# Shaping a minibinder against RsmD

A histidine, whose ring can both stack and hydrogen-bond, sits two residues from a proline in a surface loop of RsmD, the bacterial 16S rRNA (guanine(966)-N(2))-methyltransferase. That loop and the end of a nearby helix form the site for a 70-residue minibinder.

Target sequence: MRITSGQYRGRVLEGPKSDKVRPTSDKVRQAIFNILNHGAKPLDGASVLDLFCGTGGLGIEALSNGASAVHFVDMDTSLIRKNIDKLGIGDEAQVTRKDVLKFHTPKTYDFIFMDPPYHMELAHKTLEHLQSLGVMKPDSLLIVETEKEAKLPPSFKIIQEKIYGDIKVSFLEQDQ

Starting design: QIELTDEEIDFLKKILQYDLKNYPNGDPKEREIMRLLLFLLFEMQDDEEYDTEGEPEEWKERRRRFRRRR

Structure prediction before any mutation:
């Protein structure tokens, strides 16, 4: 697994040793950041939240493309801690080991990534949880990876959706 | 000196969460205050150790001051 663009392009991340953990593929992550880098909302200087972060591939790719800070949240932070150390990015990273549904923060974020384990309702529950915390600005962009059939709360405006094999990536803003 | 019960804290959290969820375009300064108050109310009841790395020192200090010890 490697960083596909930006200042860390080509750097290799420590991956899961188990086949039960499937990170976003390098190709899907590359496609996501191609969209983000050509979009109207700049990554440069942005604050990022990476929920269900796993290896940290999404958040680290955001740092590689100019994000100023990433907050990583997962129940298991062993891989993301190794990858932060490996890349020497500790000054730009905050890591919280917690159930995402119990996570709380007074901060807001410009970009929010989430790649929940495929579980009916988990993406939906997480989006509602984030709304109840107020962590989104009016122009915050959420990038949500789900199974193709997942339902998302109607309180979010779908900016774009892309299908990559068995997965759907949804680009969301809060509906105003 | 104010001391709140768990029931009172839970009620305040519900009010803040409802407003933050249902009025996303509310006044940004008021929303910032609501997020801070909500965070502090969560910290008052949270007795789990936060395993966080890279958190700014000012937030660590705020967490210590607002957590109840029981």
């Amino acid at each position: 697994m490697r960083i596909t663009s930006g200042q860390y392009r080509g750097r290799v991340l420590e991956g899961p040793k188990s086949d039960k953990v499937r990170p976003t593929s390098d190709k899907v992550r590359q496609a996501i950041f191609n969209i983000l880098n050509h979009g109207a909302k700049p990554l440069d200087g942005a604050s990022v939240l990476d929920l269900f972060c796993g290896t940290g591939g999404l958040g680290i790719e955001a740092l590689s493309n100019g994000a100023s800070a990433v907050h990583f949240v997962d129940m298991d932070t062993s891989l993301i801690r190794k990858n932060i150390d490996k890349l020497g990015i500790g000054d730009e990273a905050q890591v919280t080991r917690k159930d995402v549904l119990k996570f709380h923060t007074p901060k807001t974020y410009d970009f929010i990534f989430m790649d929940p384990p495929y579980h009916m309702e988990l993406a939906h529950k997480t989006l509602e949880h984030l709304q109840s915390l107020g962590v989104m600005k009016p122009d915050s962009l959420l990038i949500v990876e789900t199974e193709k059939e997942a339902k998302l709360p109607p309180s979010f405006k779908i900016i774009q959706e892309k299908i990559y094999g068995d997965i759907k990536v949804s680009f969301l803003e809060q509906d105003q | 000196q104010i001391e709140l019960t768990d029931e009172e804290i839970d009620f305040l959290k519900k009010i803040l969460q409802y407003d933050l969820k249902n009025y996303p375009n509310g006044d940004p300064k008021e929303r910032e205050i609501m997020r801070l108050l909500l965070f502090l109310l969560f910290e008052m009841q949270d007795d789990e150790e936060y395993d966080t790395e890279g958190e700014p020192e000012e937030w660590k200090e705020r967490r210590r001051r607002f957590r109840r010890r029981r």

All structures here are computed, and every effect comes from comparing predicted interfaces, not from measurement. Each variant makes one change to the working design, the best so far.

## Helix 2 and the loop after it

What consequence does F39→H have for binding? Binding is predicted to become stronger. In binder helix 2, phenylalanine lies against the target's H104, T105 and P106. Histidine keeps all three contacts and adds a hydrogen bond to H104, which plausibly explains the gain. Elsewhere, the binder's D46 also bonds to H104, L36 meets P106 and E53 meets Q94, while D51 loses contacts with the target's R81 and R97. This variant becomes the working design.

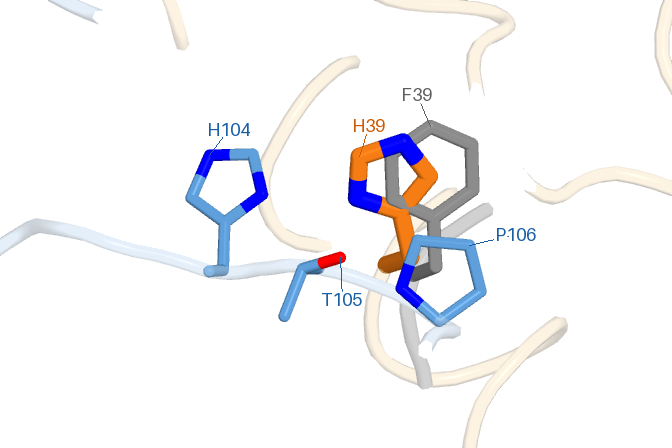
F39→H beside H104, T105 and P106, with the old side chain gray, the new one orange and target residues blue. Here and below, any dashes link polar atoms that lie close in one sampled model; the discussion ignores those that don't recur across predictions.

Does R35→M reduce the binder's predicted affinity? Yes, it reduces it sharply. This helix 2 arginine donates a hydrogen bond to the backbone of target P106 and rests against P106, T108 and G134. Methionine still reaches T108 and G134, but it has no donor and loses P106 altogether, a likely cause of the drop. R35 stays.

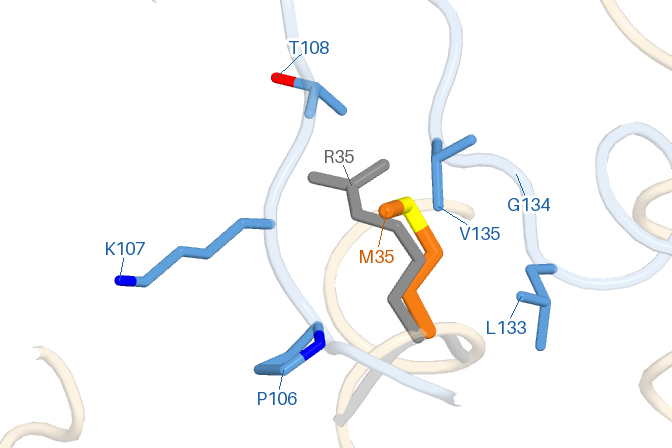
R35→M with target residues including P106, T108 and G134.

Does E53→S weaken binding? No, modelled affinity seems steady. In the binder loop after helix 2, glutamate leans on the target's Q94, and serine forms a hydrogen bond with it instead. The two kinds of contact appear to be worth about the same, and E53 is kept.

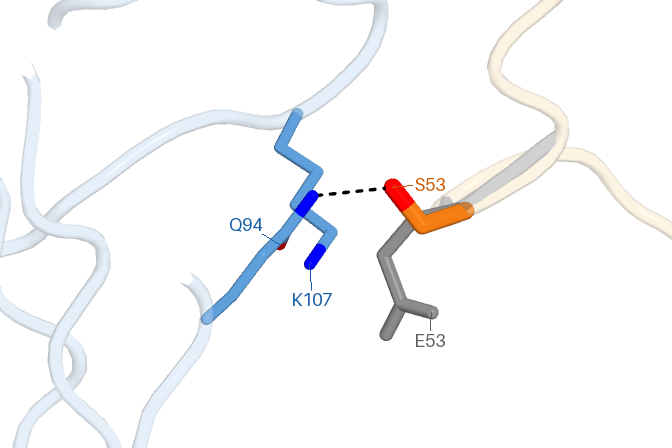
E53→S near the target's Q94 and K107.

What does L38→I do to binding? Binding is expected to become weaker. The helix 2 leucine makes a nonpolar contact with target L133. Isoleucine has the same atoms but branches closer to the backbone, and it only grazes L133. Shape seems to matter here, since a new salt bridge from binder K21 to target E128 does not rescue the variant. L38 remains.

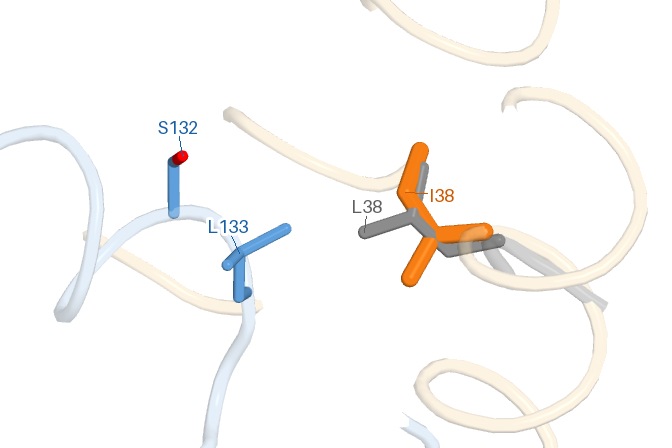
L38→I next to the target's S132 and L133.

## Helix 1 and the loop after it

Does L20→N lower the computed affinity? Yes, it lowers it. From binder helix 1, leucine covers the target's L133 and G134. Asparagine keeps G134 and hydrogen-bonds to the backbone of S132, but gives up L133. The polar bond is probably poor compensation for leucine meeting leucine, and the change is dropped.

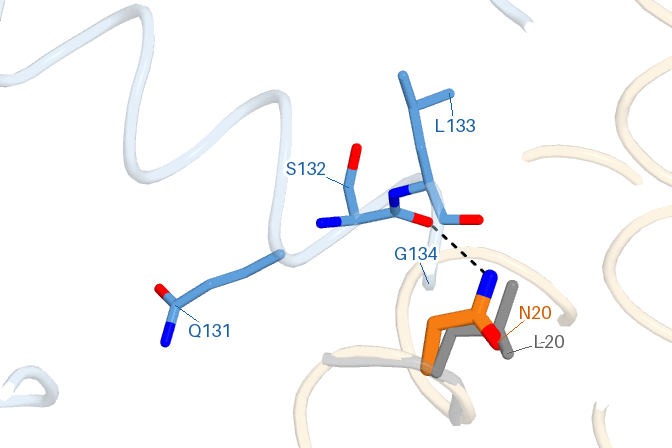
L20→N beside target residues Q131 to G134.

Does N25→G reduce affinity? No, predicted affinity seems to hold. The binder's loop asparagine hydrogen-bonds to Q176, the last residue of the target chain, whereas glycine makes no lasting contact. A bond to a chain end that is probably mobile may be worth little. With nothing gained, N25 stays.

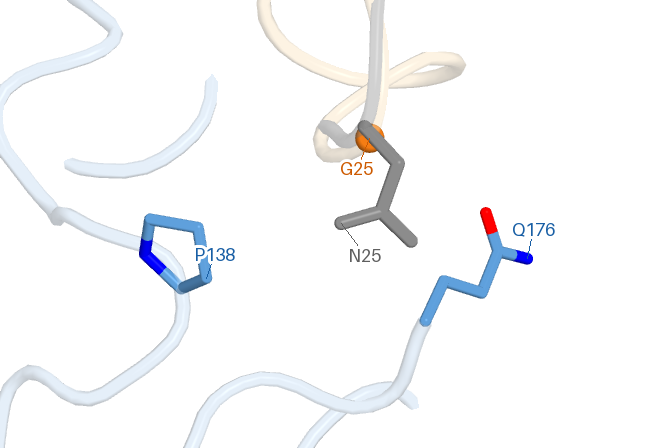
N25→G near the target's P138 and Q176.

## Opposite H104, and out on helix 3

How does H39→Y affect binding? In the model, binding becomes weaker. Tyrosine lies on the target's H104, T105 and P106 as histidine does, but lacks its hydrogen bond to H104. The binder shifts, and although its E43 picks up a bond to H104, L36 leaves P106. The longer side chain seems to fit less well, so H39 is retained.

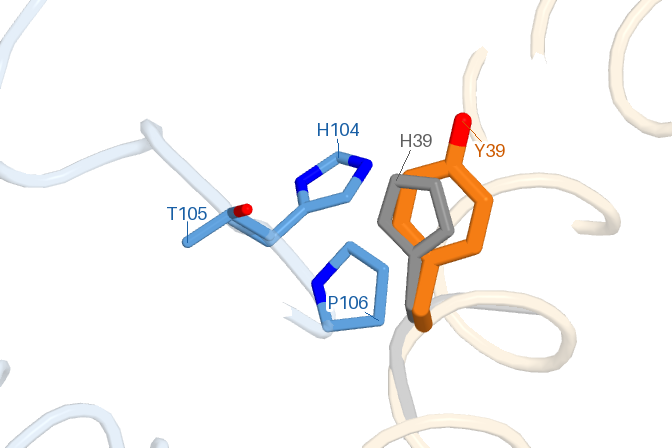
H39→Y against the target's H104, T105 and P106.

Does H39→W reduce the expected affinity? Yes, it does. Tryptophan covers the same three target residues, again without the bond to H104. Phenylalanine, tyrosine and tryptophan all trail histidine, which suggests that a small ring with a well-placed nitrogen counts for more than extra aromatic surface. H39 stays.

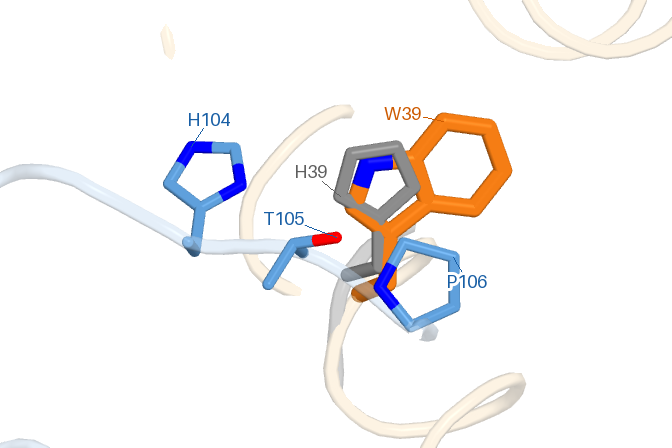
H39→W against the target's H104, T105 and P106.

Does R65→L weaken binding? No, predicted affinity seems to increase. Neither arginine nor leucine at this position in binder helix 3 makes steady contact with the target. A salt bridge forms between binder E48 and target K98, but it also appears with E53→S, L38→I and N25→G, none of which helps. The contacts therefore leave the gain unexplained. The working design now carries both H39 and L65.

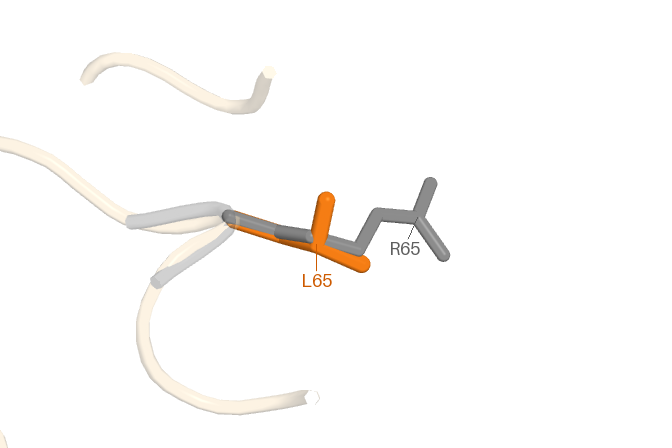
R65→L, with no target residue close enough to be drawn.

What follows from E43→Q? Computed binding is essentially unchanged. Glutamate and glutamine, similar in size and shape, both rest against target H104 from binder helix 2. The negative charge appears unnecessary for this contact, but removing it brings no benefit, and E43 is kept.

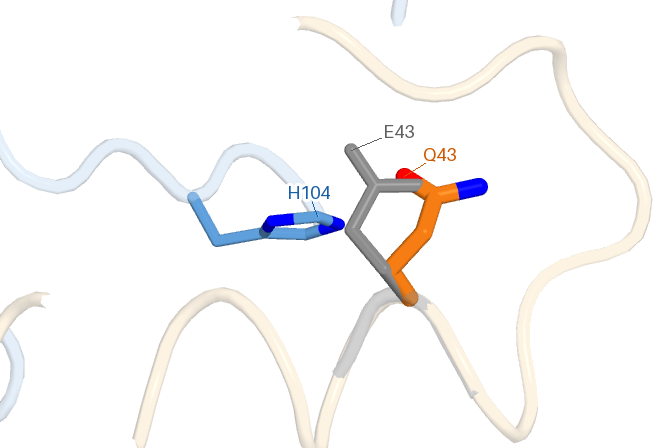
E43→Q beside the target's H104.

## Helix 2 and its flanking loops

Does R35→I reduce the modelled affinity? Yes, by a large margin. Isoleucine touches the target's P106 and G134, but loses T108 and cannot replace arginine's hydrogen bond to the P106 backbone. Taken with methionine, this suggests that nonpolar contact alone is not enough here. R35 remains.

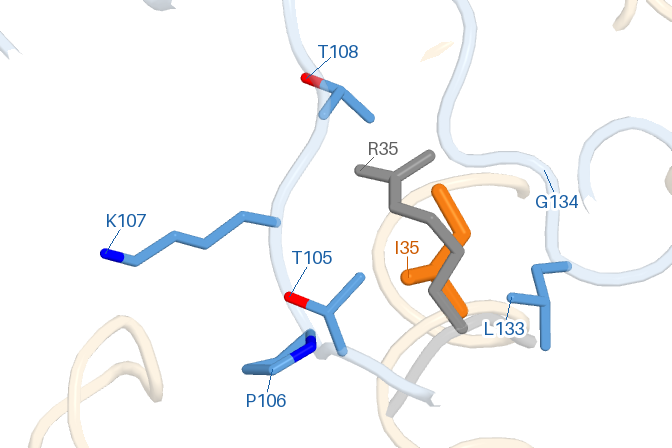
R35→I with target residues including P106, T108 and G134.

Does E55→D reduce affinity? Yes, predicted affinity seems to decrease. This binder loop glutamate only brushes target P106, and the shorter aspartate has no stable contact. Three other interactions also disappear: binder E43 with H104, E48 with K98 and E53 with Q94. The cost may be indirect, arising from how the loop settles, and E55 is kept.

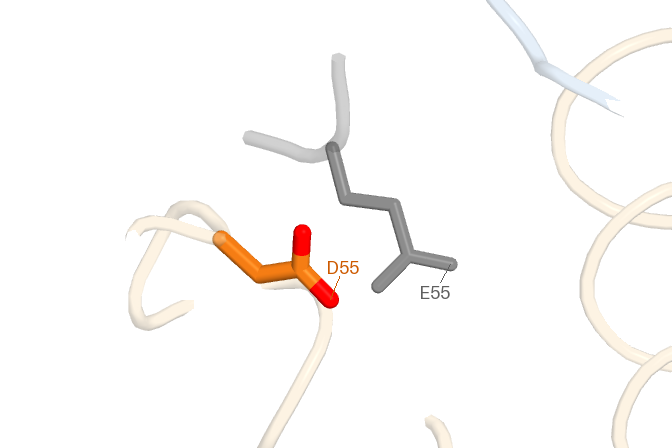
E55→D, with the old binder laid onto the new pose and no target residue close enough to be drawn.

What consequence does L38→F have? Binding is predicted to become much weaker. Phenylalanine touches target L133 as leucine does, but the binder's L20 loses its own contact with L133, and D46 loses its bond to H104. The ring may crowd its neighbours. With isoleucine also falling short, leucine's particular shape appears to suit this spot, and it stays.

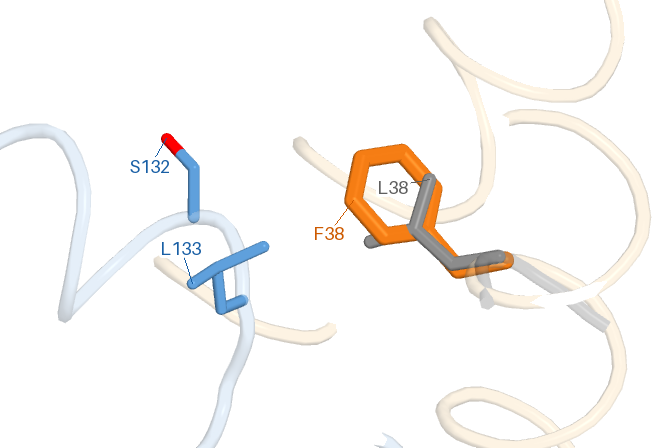
L38→F next to the target's S132 and L133.

Does N25→K lower the expected affinity? No, it leaves it about as it is. Like asparagine, lysine hydrogen-bonds to target Q176, in its case to the backbone, and it also lies against that residue. Since glycine does equally well, this binder position probably contributes little. N25 is retained.

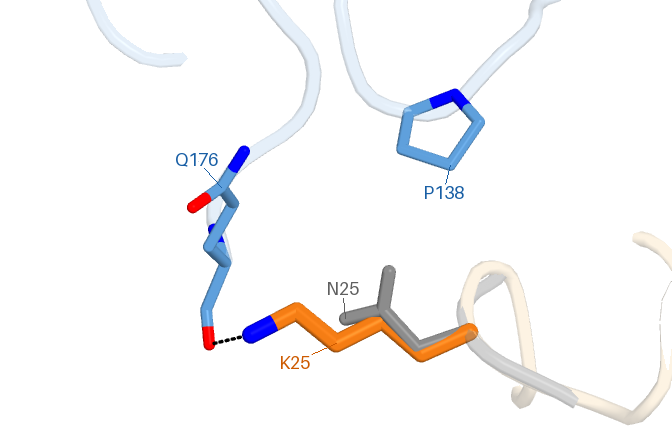
N25→K near the target's P138 and Q176.

Does R35→Q weaken binding? Yes, computed affinity seems to decrease, though less than with methionine or isoleucine. Glutamine touches the target's P106 and G134 and hydrogen-bonds to the backbones of K107 and G134, but loses T108 and arginine's bond to P106. Backbone bonding may soften the loss, while arginine's reach and charge may explain its lead. R35 stays.

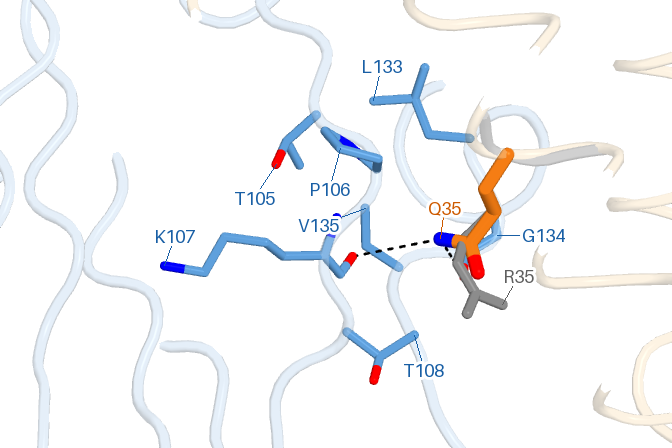
R35→Q with target residues including P106, K107 and G134.

## Beside S132 and Q94

What does Q17→W do to binding? Predicted binding becomes far weaker. Glutamine in binder helix 1 sits against target S132. With tryptophan, the binder cannot be placed reliably on the target, so there are no new contacts to interpret. The large ring may not fit beside the target helix, but that is a guess. Q17 is kept.

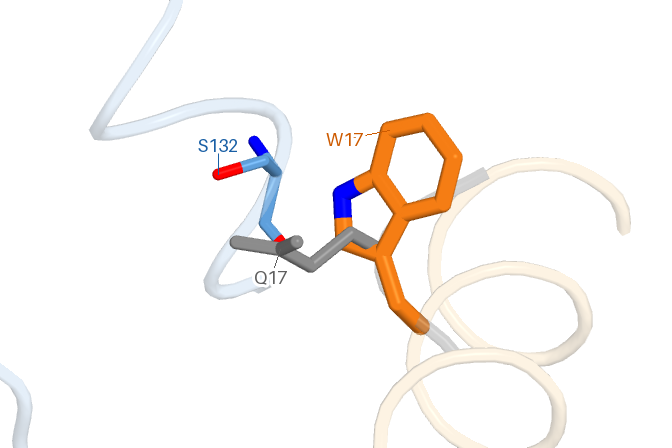
Q17→W near the target's S132.

Does E53→Y reduce the modelled affinity? No, it leaves it much the same. Tyrosine keeps glutamate's contact with target Q94 and also reaches H71 and K107. As with serine, different contacts bring no clear benefit, which suggests a tolerant position. E53 remains.

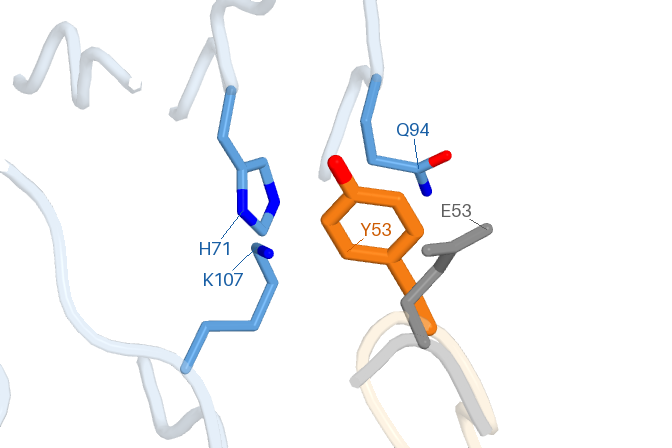
E53→Y among the target's H71, Q94 and K107.

## What the site asks of a binder

The best design overall combines F39→H and R65→L. It is predicted to bind far better than the starting design, and its interface is modelled with confidence.

Final design: QIELTDEEIDFLKKILQYDLKNYPNGDPKEREIMRLLLHLLFEMQDDEEYDTEGEPEEWKERRRLFRRRR

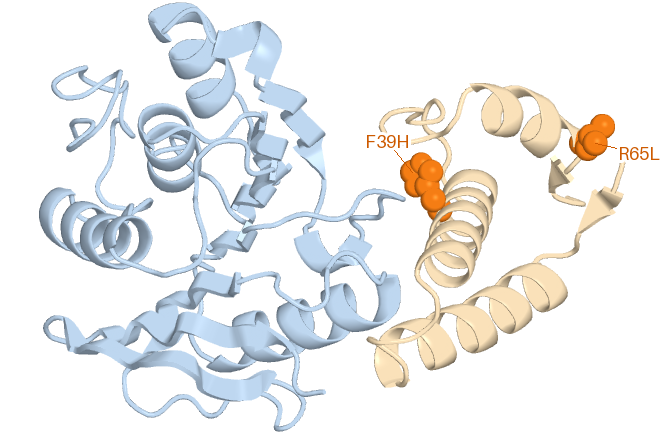
The final complex, with the target pale blue, the binder pale orange and the side chains that differ from the start as orange spheres.

At the target loop from H104 to T108, the predictions favor two polar anchors on binder helix 2: histidine at 39, bonding to H104, and arginine at 35, bonding to the P106 backbone. Around target L133, they favor leucines at binder positions 20 and 38, with glutamine at 17 beside S132. The binder's F42 touches both H104 and L133, and D46 and E48 pair with target K98, though these three are never varied.

Binder positions 25, 43 and 53 tolerate the replacements tried. Leucine at 65 and glutamate at 55 are preferred for reasons that their direct contacts do not settle. The predictions argue against larger rings at 39, nonpolar or shorter side chains at 35, early branching or an aromatic ring at 38, a small polar residue at 20 and tryptophan at 17.